Side-chain replacements in a nanobody against a DUF2175 protein

The nanobody covers a surface of the DUF2175 domain-containing protein from Thermoplasmata that combines an aromatic-rich strand, nearby loops, the N-terminal segment and several hydrophobic helix residues. All structures and binding outcomes described here are computed predictions, not laboratory measurements.

Target sequence: MEYKCYICKKAFRSGEKFTFTKEGSVHLDCFVSDKRLKIEENKIEKLRTLSLILDYELTYLVELLNIKPEDDESKEITRQKIKELEKASGETTKMIYEL

Starting nanobody: QVQLQESGGGLVQAGDSLRLSCTTSGSTFRILIIGWFRQAPGEEREFGASIAWNGFTYYADSVKGRFTISRDNAKNTVYLQMNSLKAEDTAVYYCAAKLWSSVENPDGFDYWGQGTQVTVSS

Predicted starting complex, target first:
């Protein structure tokens, strides 16, 4: 199974924002742009809002992945915050996907 | 710095169900994807199922509808529920982890378990 963006067909680079849907892995911008083309006009503001939320969630997640905790307590704090963001971004991704 | 340990393999009859477990340890927060792969004697290793960090799941056509991948984050464990087993499902099953740091390699998984044998007799 190849993990490339299913819209642009390009591999992901470190630090890029991407997520997963039923169709596979996808860049944040590709996912949002594709959805924008397919949804009813009365849902455009909801897409914009959710896209901003997802952008912030993925940005924070990427930043936390760069933290290098040196003791067990700090590792656990980092792990818990990453899990919270994974859940939140997964929920936001699903909301966008189902628009 | 991720270790994976499979368990739950064994000998079963065609039509039976079996649940495999993959327990992860180490830097588990850096895992992007956990996948299950299998290798039958004389065959190349093949993808079975995977679960991404955000909970979306993916299946090979050969197992879709019969196998279900799931995750228990509290136990750092990923499960593969295998239903309606067939003789062709006989293989060594491996779990593997792809890290965020390997995102630029579209095909690569970074850490592999030692495998667990599943044998389905007719």
């Amino acid at each position: 199974m190849e993990y490339k963006c299913y819209i642009c067909k390009k591999a992901f680079r470190s630090g890029e924002k991407f997520t997963f849907t039923k169709e596979g892995s996808v860049h944040l911008d590709c996912f949002v742009s594709d959805k924008r083309l397919k949804i009813e006009e009365n849902k455009i503001e909801k897409l914009r809002t959710l896209s901003l939320i997802l952008d912030y969630e993925l940005t924070y997640l990427v930043e936390l992945l760069n933290i290098k905790p040196e003791d067990d307590e700090s590792k656990e704090i980092t792990r818990q915050k990453i899990k919270e963001l994974e859940k939140a971004s997964g929920e936001t991704t699903k909301m966008i996907y189902e628009l | 710095q991720v270790q994976l340990q499979e368990s739950g393999g064994g000998l079963v009859q065609a039509g039976d169900s079996l649940r495999l477990s993959c327990t992860t340890s180490g830097s588990t927060f850096r895992i992007l994807i956990i996948g299950w792969f299998r290798q039958a004697p004389g065959e190349e290793r093949e993808f079975g199922a995977s679960i991404a960090w955000n909970g979306f799941t993916y299946y090979a056509d050969s197992v879709k509808g019969r196998f279900t991948i799931s995750r228990d984050n509290a136990k750092n464990t990923v499960y593969l529920q295998m239903n309606s087993l067939k003789a062709e499902d006989t293989a060594v099953y491996y779990c593997a982890a792809k890290l965020w740091s390997s995102v630029e390699n579209p095909d690569g998984f970074d850490y592999w378990g030692q495998g667990t044998q599943v044998t389905v007799s007719s």

Numbering runs sequentially along each chain and follows no antibody scheme. Each variant is made from the template, meaning the best design so far, and every replacement is in the nanobody.

What does N54I/D107R, spanning CDR2 and CDR3, do to the starting design?

Result: It scores far below the template and is dropped. N54 hydrogen-bonds to target T19 and the backbone of F20, which an isoleucine side chain cannot do, while D107 lies near the like-charged target E2. The variant cannot be placed reliably on the target. Lost hydrogen bonding is a plausible cause, but the two replacements are not separated.

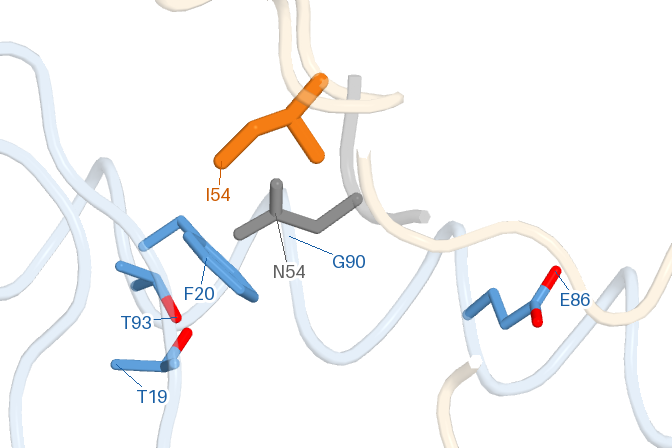
N54I beside target T19, F20 and G90, with the old side chain gray, the new one orange and target residues blue. These views use one predicted model apiece and draw its polar contacts as dashes; only those that persist from model to model count as bonds in the text.

How do serines in CDR1 and CDR2, R30S/A52S, fare?

Result: The modelled interaction gets weaker, so the template stays. R30 hydrogen-bonds to the backbone of target L65, whereas S30 only rests against that residue. S52 meets target F20 as alanine does, and nanobody W53 loses target L61. A hydroxyl may suit the F20 ring poorly, though either replacement could be responsible.

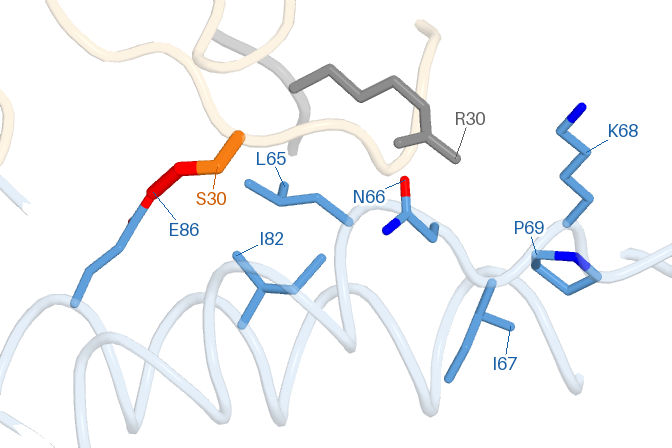
R30S near target L65, K68 and I82.

What follows from W53F in CDR2 together with D107Y in CDR3?

Result: The pair is predicted to weaken binding greatly and is discarded. W53 reaches target T19, F20, L58, L61, E86 and S89. Phenylalanine offers a smaller ring there, and tyrosine exchanges the charge at 107 for bulk. With no dependable model of the complex, contacts cannot show which matters.

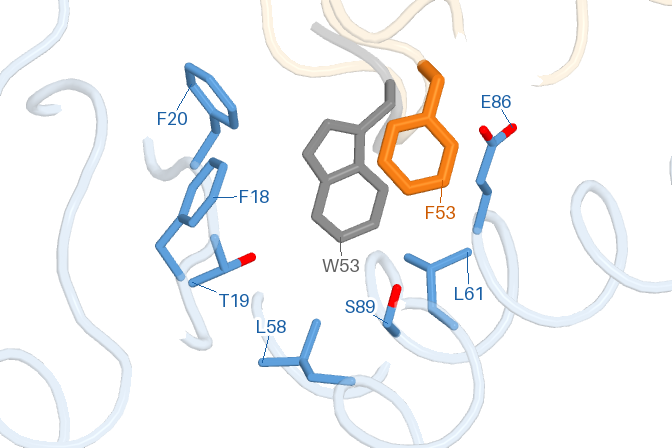
W53F laid onto the template's pose, among target F20, L58, L61 and E86.

What happens when W100L puts an aliphatic side chain in CDR3?

Result: This variant scores above the starting design and becomes the template. W100 lies against target F18, L61 and L65, of which leucine keeps only L65. Nanobody Y58 gains target K22, while R30 loses its backbone hydrogen bond and I33 loses target F20. These changes, mostly losses, do not explain the improvement.

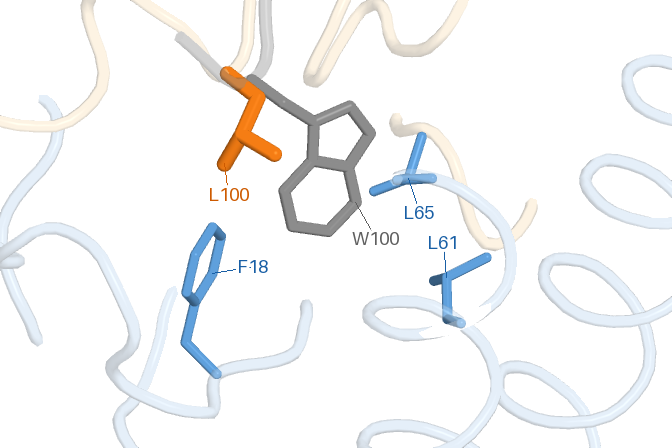
W100L beside target F18, L61 and L65.

With L100 in place, what is the effect of F29D/W53F?

Result: The modelled interaction gets stronger, and both replacements are carried forward. In the template, F29 of CDR1 only grazes target L65 and I82, and D29 has no steady partner. F53 retains target F20 and E86 but gives up L58, L61 and S89. Removing a poorly buried ring at 29 may help, although neither replacement can be credited alone.

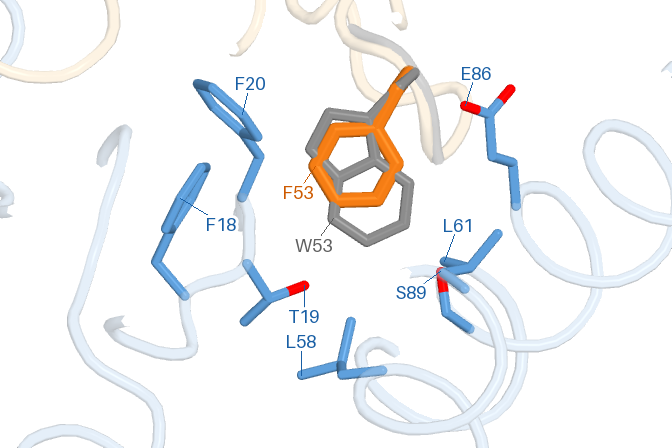
W53F among target F20, L58, L61, E86 and S89.

How does the template respond to T28V/N54M, in CDR1 and CDR2?

Result: The variant is expected to be a much weaker binder and is set aside. T28 has no lasting target contact, whereas N54 hydrogen-bonds to target T19 and F20. No reliable binding position emerges. As with N54I, suspicion falls on losing the asparagine amide, but again a second replacement is present.

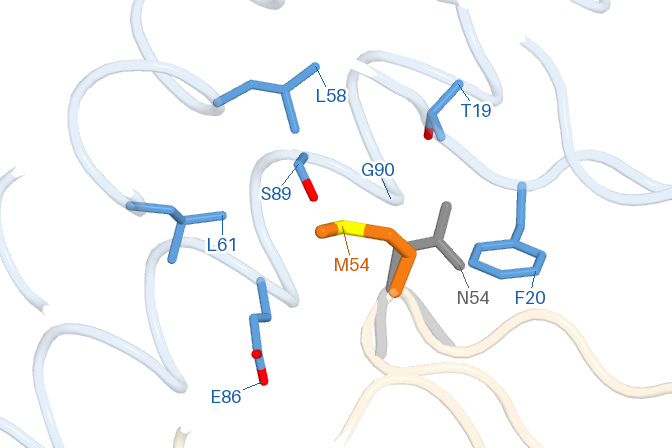
N54M overlaid on the template's pose, near target T19, F20 and G90.

What about the polar pair T28Q/F53S?

Result: It scores about level with the template, which is retained. Q28 brushes target K75. S53 keeps target E86 but loses F20, a ring that nanobody N54 now touches and Y58 leaves. An aromatic residue at 53 seems dispensable in this setting.

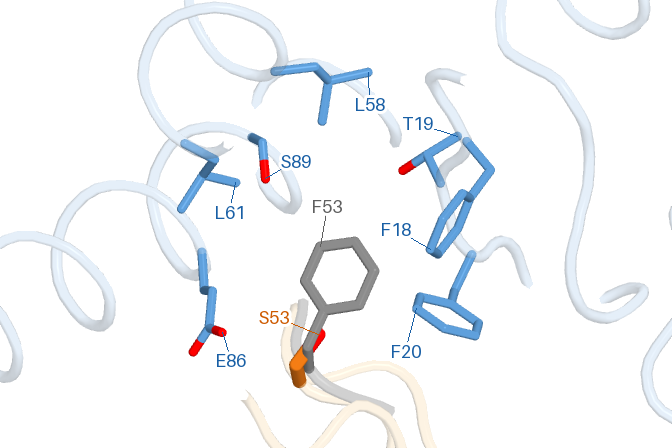
F53S near target F20, L61 and E86.

What does L100W do alongside D29 and F53?

Result: Restoring tryptophan is predicted to strengthen binding, and this becomes the template. Leucine here touches only target F18, while tryptophan spans F18, L61 and L65. Nanobody D29 gains target R79, and L32 gains target F20 as Y58 loses it. R30 trades target I82 and a salt bridge with E86 for the L65 backbone hydrogen bond. Since the opposite replacement also improves its own template, the preference at 100 probably depends on the residues at 29 and 53.

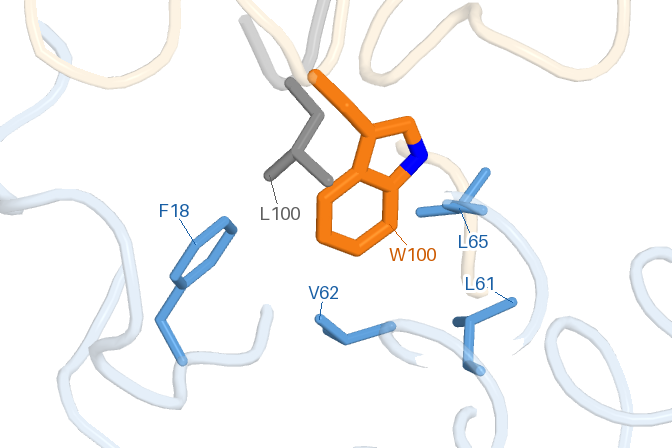
L100W beside target F18, L61, V62 and L65.

What comes of reversing a CDR1 charge with R30E?

Result: Predicted binding is essentially unchanged, and R30 stays. Arginine lies against target L65 and hydrogen-bonds to its backbone, while glutamate only skims L65 and K68. That hydrogen bond appears to contribute little overall.

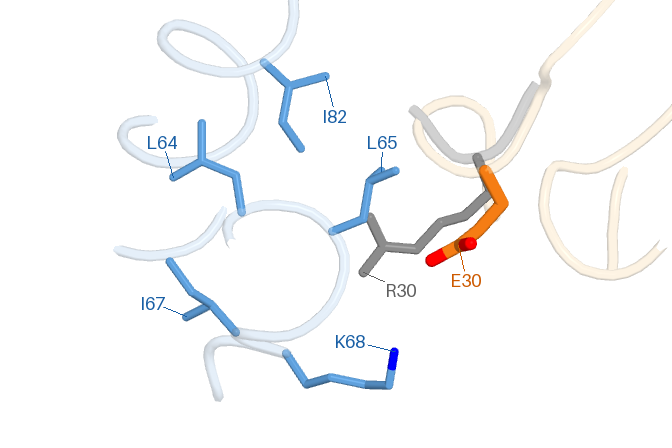
R30E near target L65, K68 and I82.

How does lengthening an acidic CDR3 side chain, D107E, turn out?

Result: The modelled interaction stays about the same, and the template keeps D107. Glutamate makes direct contact with target E2 but still places negative charge beside it, so the local chemistry changes little.

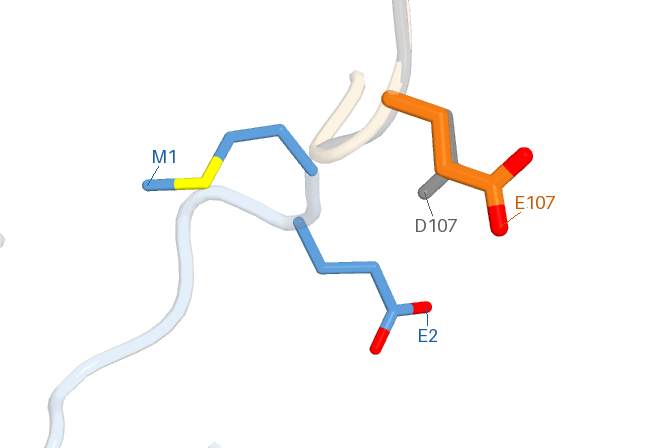
D107E beside target M1 and E2.

What is the effect of I31P in CDR1?

Result: It scores far below the template and is rejected. I31 has only a glancing contact with target E86, yet the variant has no trustworthy binding position. Proline restricts the backbone and removes its amide hydrogen, so an altered loop shape is a likelier cause than the lost contact.

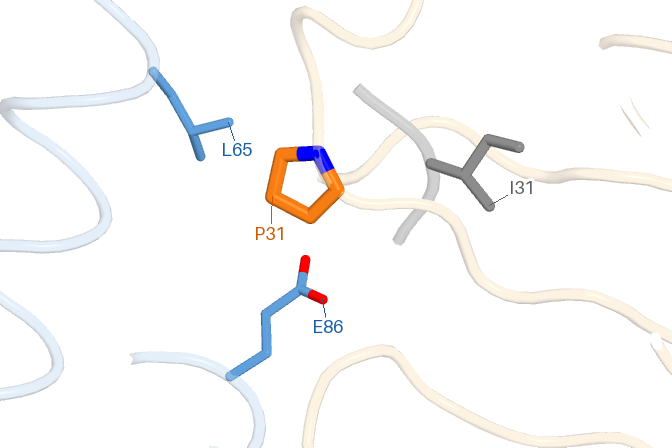
I31P laid onto the template's pose, with target L65 and E86.

What happens when F53R brings a positive charge into CDR2?

Result: The modelled interaction gets much weaker, so F53 remains. Phenylalanine sits against target F20, L58, L61 and E86. Arginine forms a salt bridge with E86 but leaves the hydrophobic residues. Nanobody N54 also loses its hydrogen bond to target T19, and F56 loses target T93 and K94, although S50 gains a hydrogen bond to target Y3. Because serine is tolerated in an earlier template, disruption by a long, charged side chain fits better than simple loss of the ring.

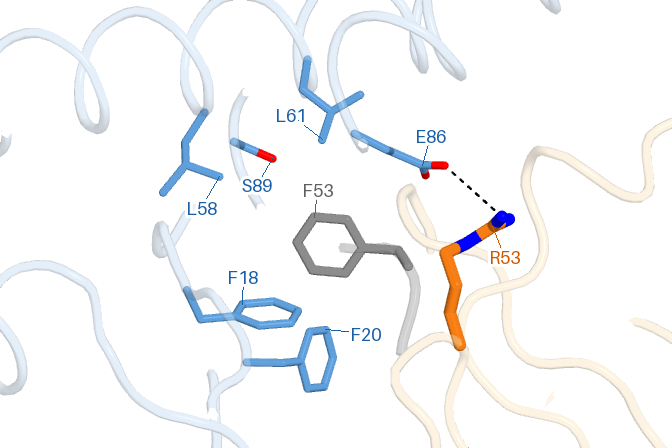
F53R among target F20, L58, L61 and E86.

How does L32R/V103S, in CDR1 and CDR3, compare?

Result: This pair is predicted to weaken binding sharply and is not kept. L32 covers target F18 and F20, but arginine keeps only F18. V103 covers target F12 and F18, while serine hardly reaches F12. Nanobody E104 also loses its hydrogen bond to the target S14 backbone. Polar side chains probably suit this aromatic patch poorly, though each one's share is unknown.

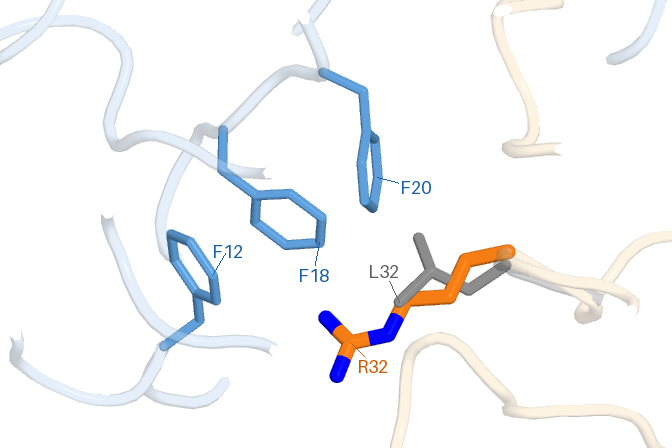
L32R beside target F12, F18 and F20.

What does a different ring in CDR2, F53H, do?

Result: The variant is expected to bind about as well as the template, which stands. Histidine holds target F20 and E86 while losing L58 and L61. Nanobody N54 and Y58 gain contact with target F20, and Y58 hydrogen-bonds to the target T21 backbone, which may compensate.

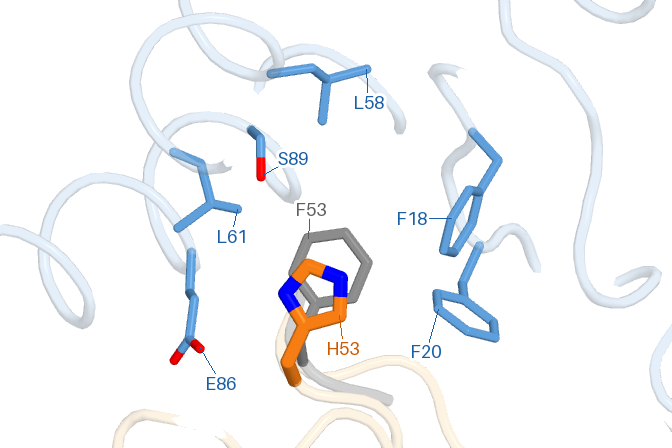
F53H among target F20, L58, L61 and E86.

What follows from the neighbouring CDR3 replacements V103F/E104K?

Result: The variant scores below the template and is dropped. F103 adds target Y3 and F20 to valine's F12 and F18. K104 stays against target R13 and S14 but loses the hydrogen bond to the S14 backbone. Nanobody P106 shifts its backbone hydrogen bond from target Y3 to M1. This shift may outweigh the added aromatic contact, and either replacement could cause it.

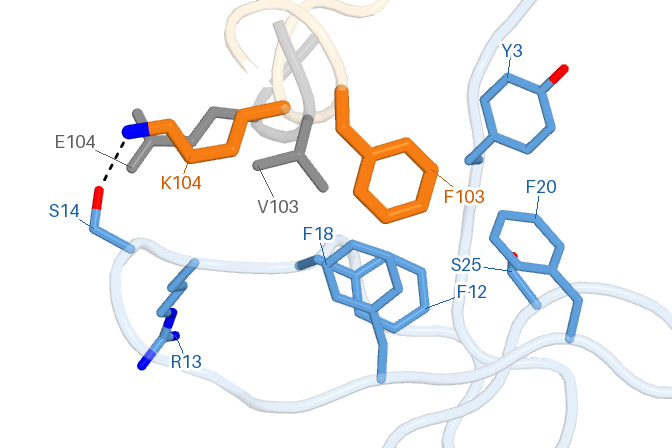
V103F/E104K near target Y3, F12, R13, S14, F18 and F20.

How does S50G in CDR2 fare?

Result: It is expected to be a weaker binder, and S50 is kept. Serine lightly touches target Y3, whereas glycine has no stable contact. Nanobody F56 loses target K22, and D107 is no longer close to target E2. Glycine's flexibility may loosen CDR2.

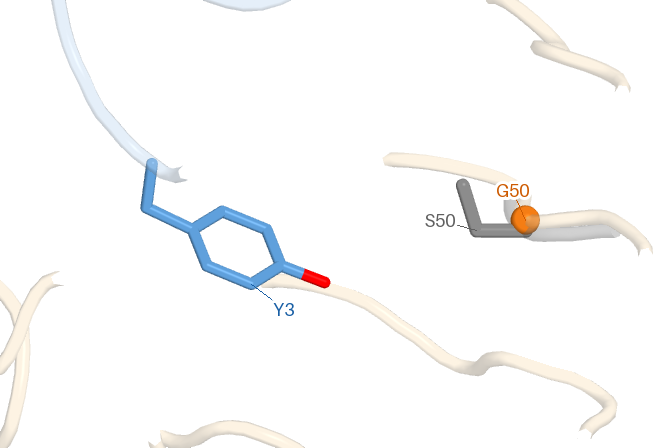
S50G beside target Y3.

The best design overall is the template obtained with L100W. It differs from the starting nanobody only by F29D/W53F, scores far above it and has a confidently predicted interface.

Final nanobody: QVQLQESGGGLVQAGDSLRLSCTTSGSTDRILIIGWFRQAPGEEREFGASIAFNGFTYYADSVKGRFTISRDNAKNTVYLQMNSLKAEDTAVYYCAAKLWSSVENPDGFDYWGQGTQVTVSS

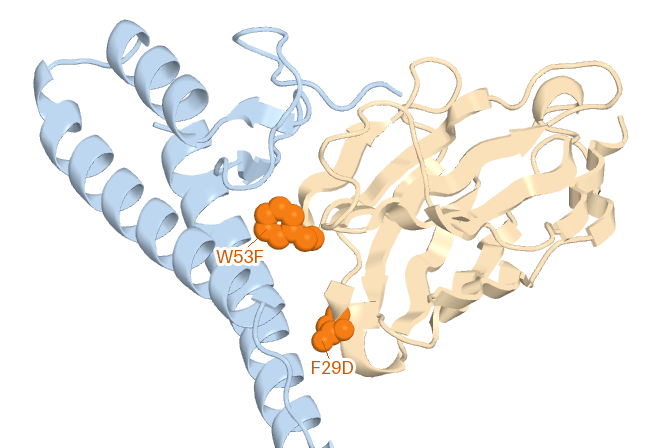
The final complex, with the target pale blue, the nanobody pale orange and the F29D/W53F side chains as orange spheres.

The predictions favor hydrophobic cover for target Y3, F12, F18 and F20, supplied by nanobody L32, I33, A52, V103 and F109, with F56 and Y58 along the adjoining loop. They also favor keeping the hydrogen bonds from N54 to target T19 and F20, from E104 to target S14, and from the P106 backbone to target Y3. Much of this rests on contacts and paired replacements.

The preferred combination is aspartate at 29, phenylalanine at 53 and, in their company, tryptophan at 100 bridging target F18, L61 and L65. Histidine at 53 and glutamate at 30 or 107 are tolerated. The predictions disfavor proline at 31, glycine at 50 and arginine at 53. With less certainty about individual causes, they also argue against hydrophobic replacements at 54, arginine or tyrosine at 107, and the pairs R30S/A52S, L32R/V103S and V103F/E104K.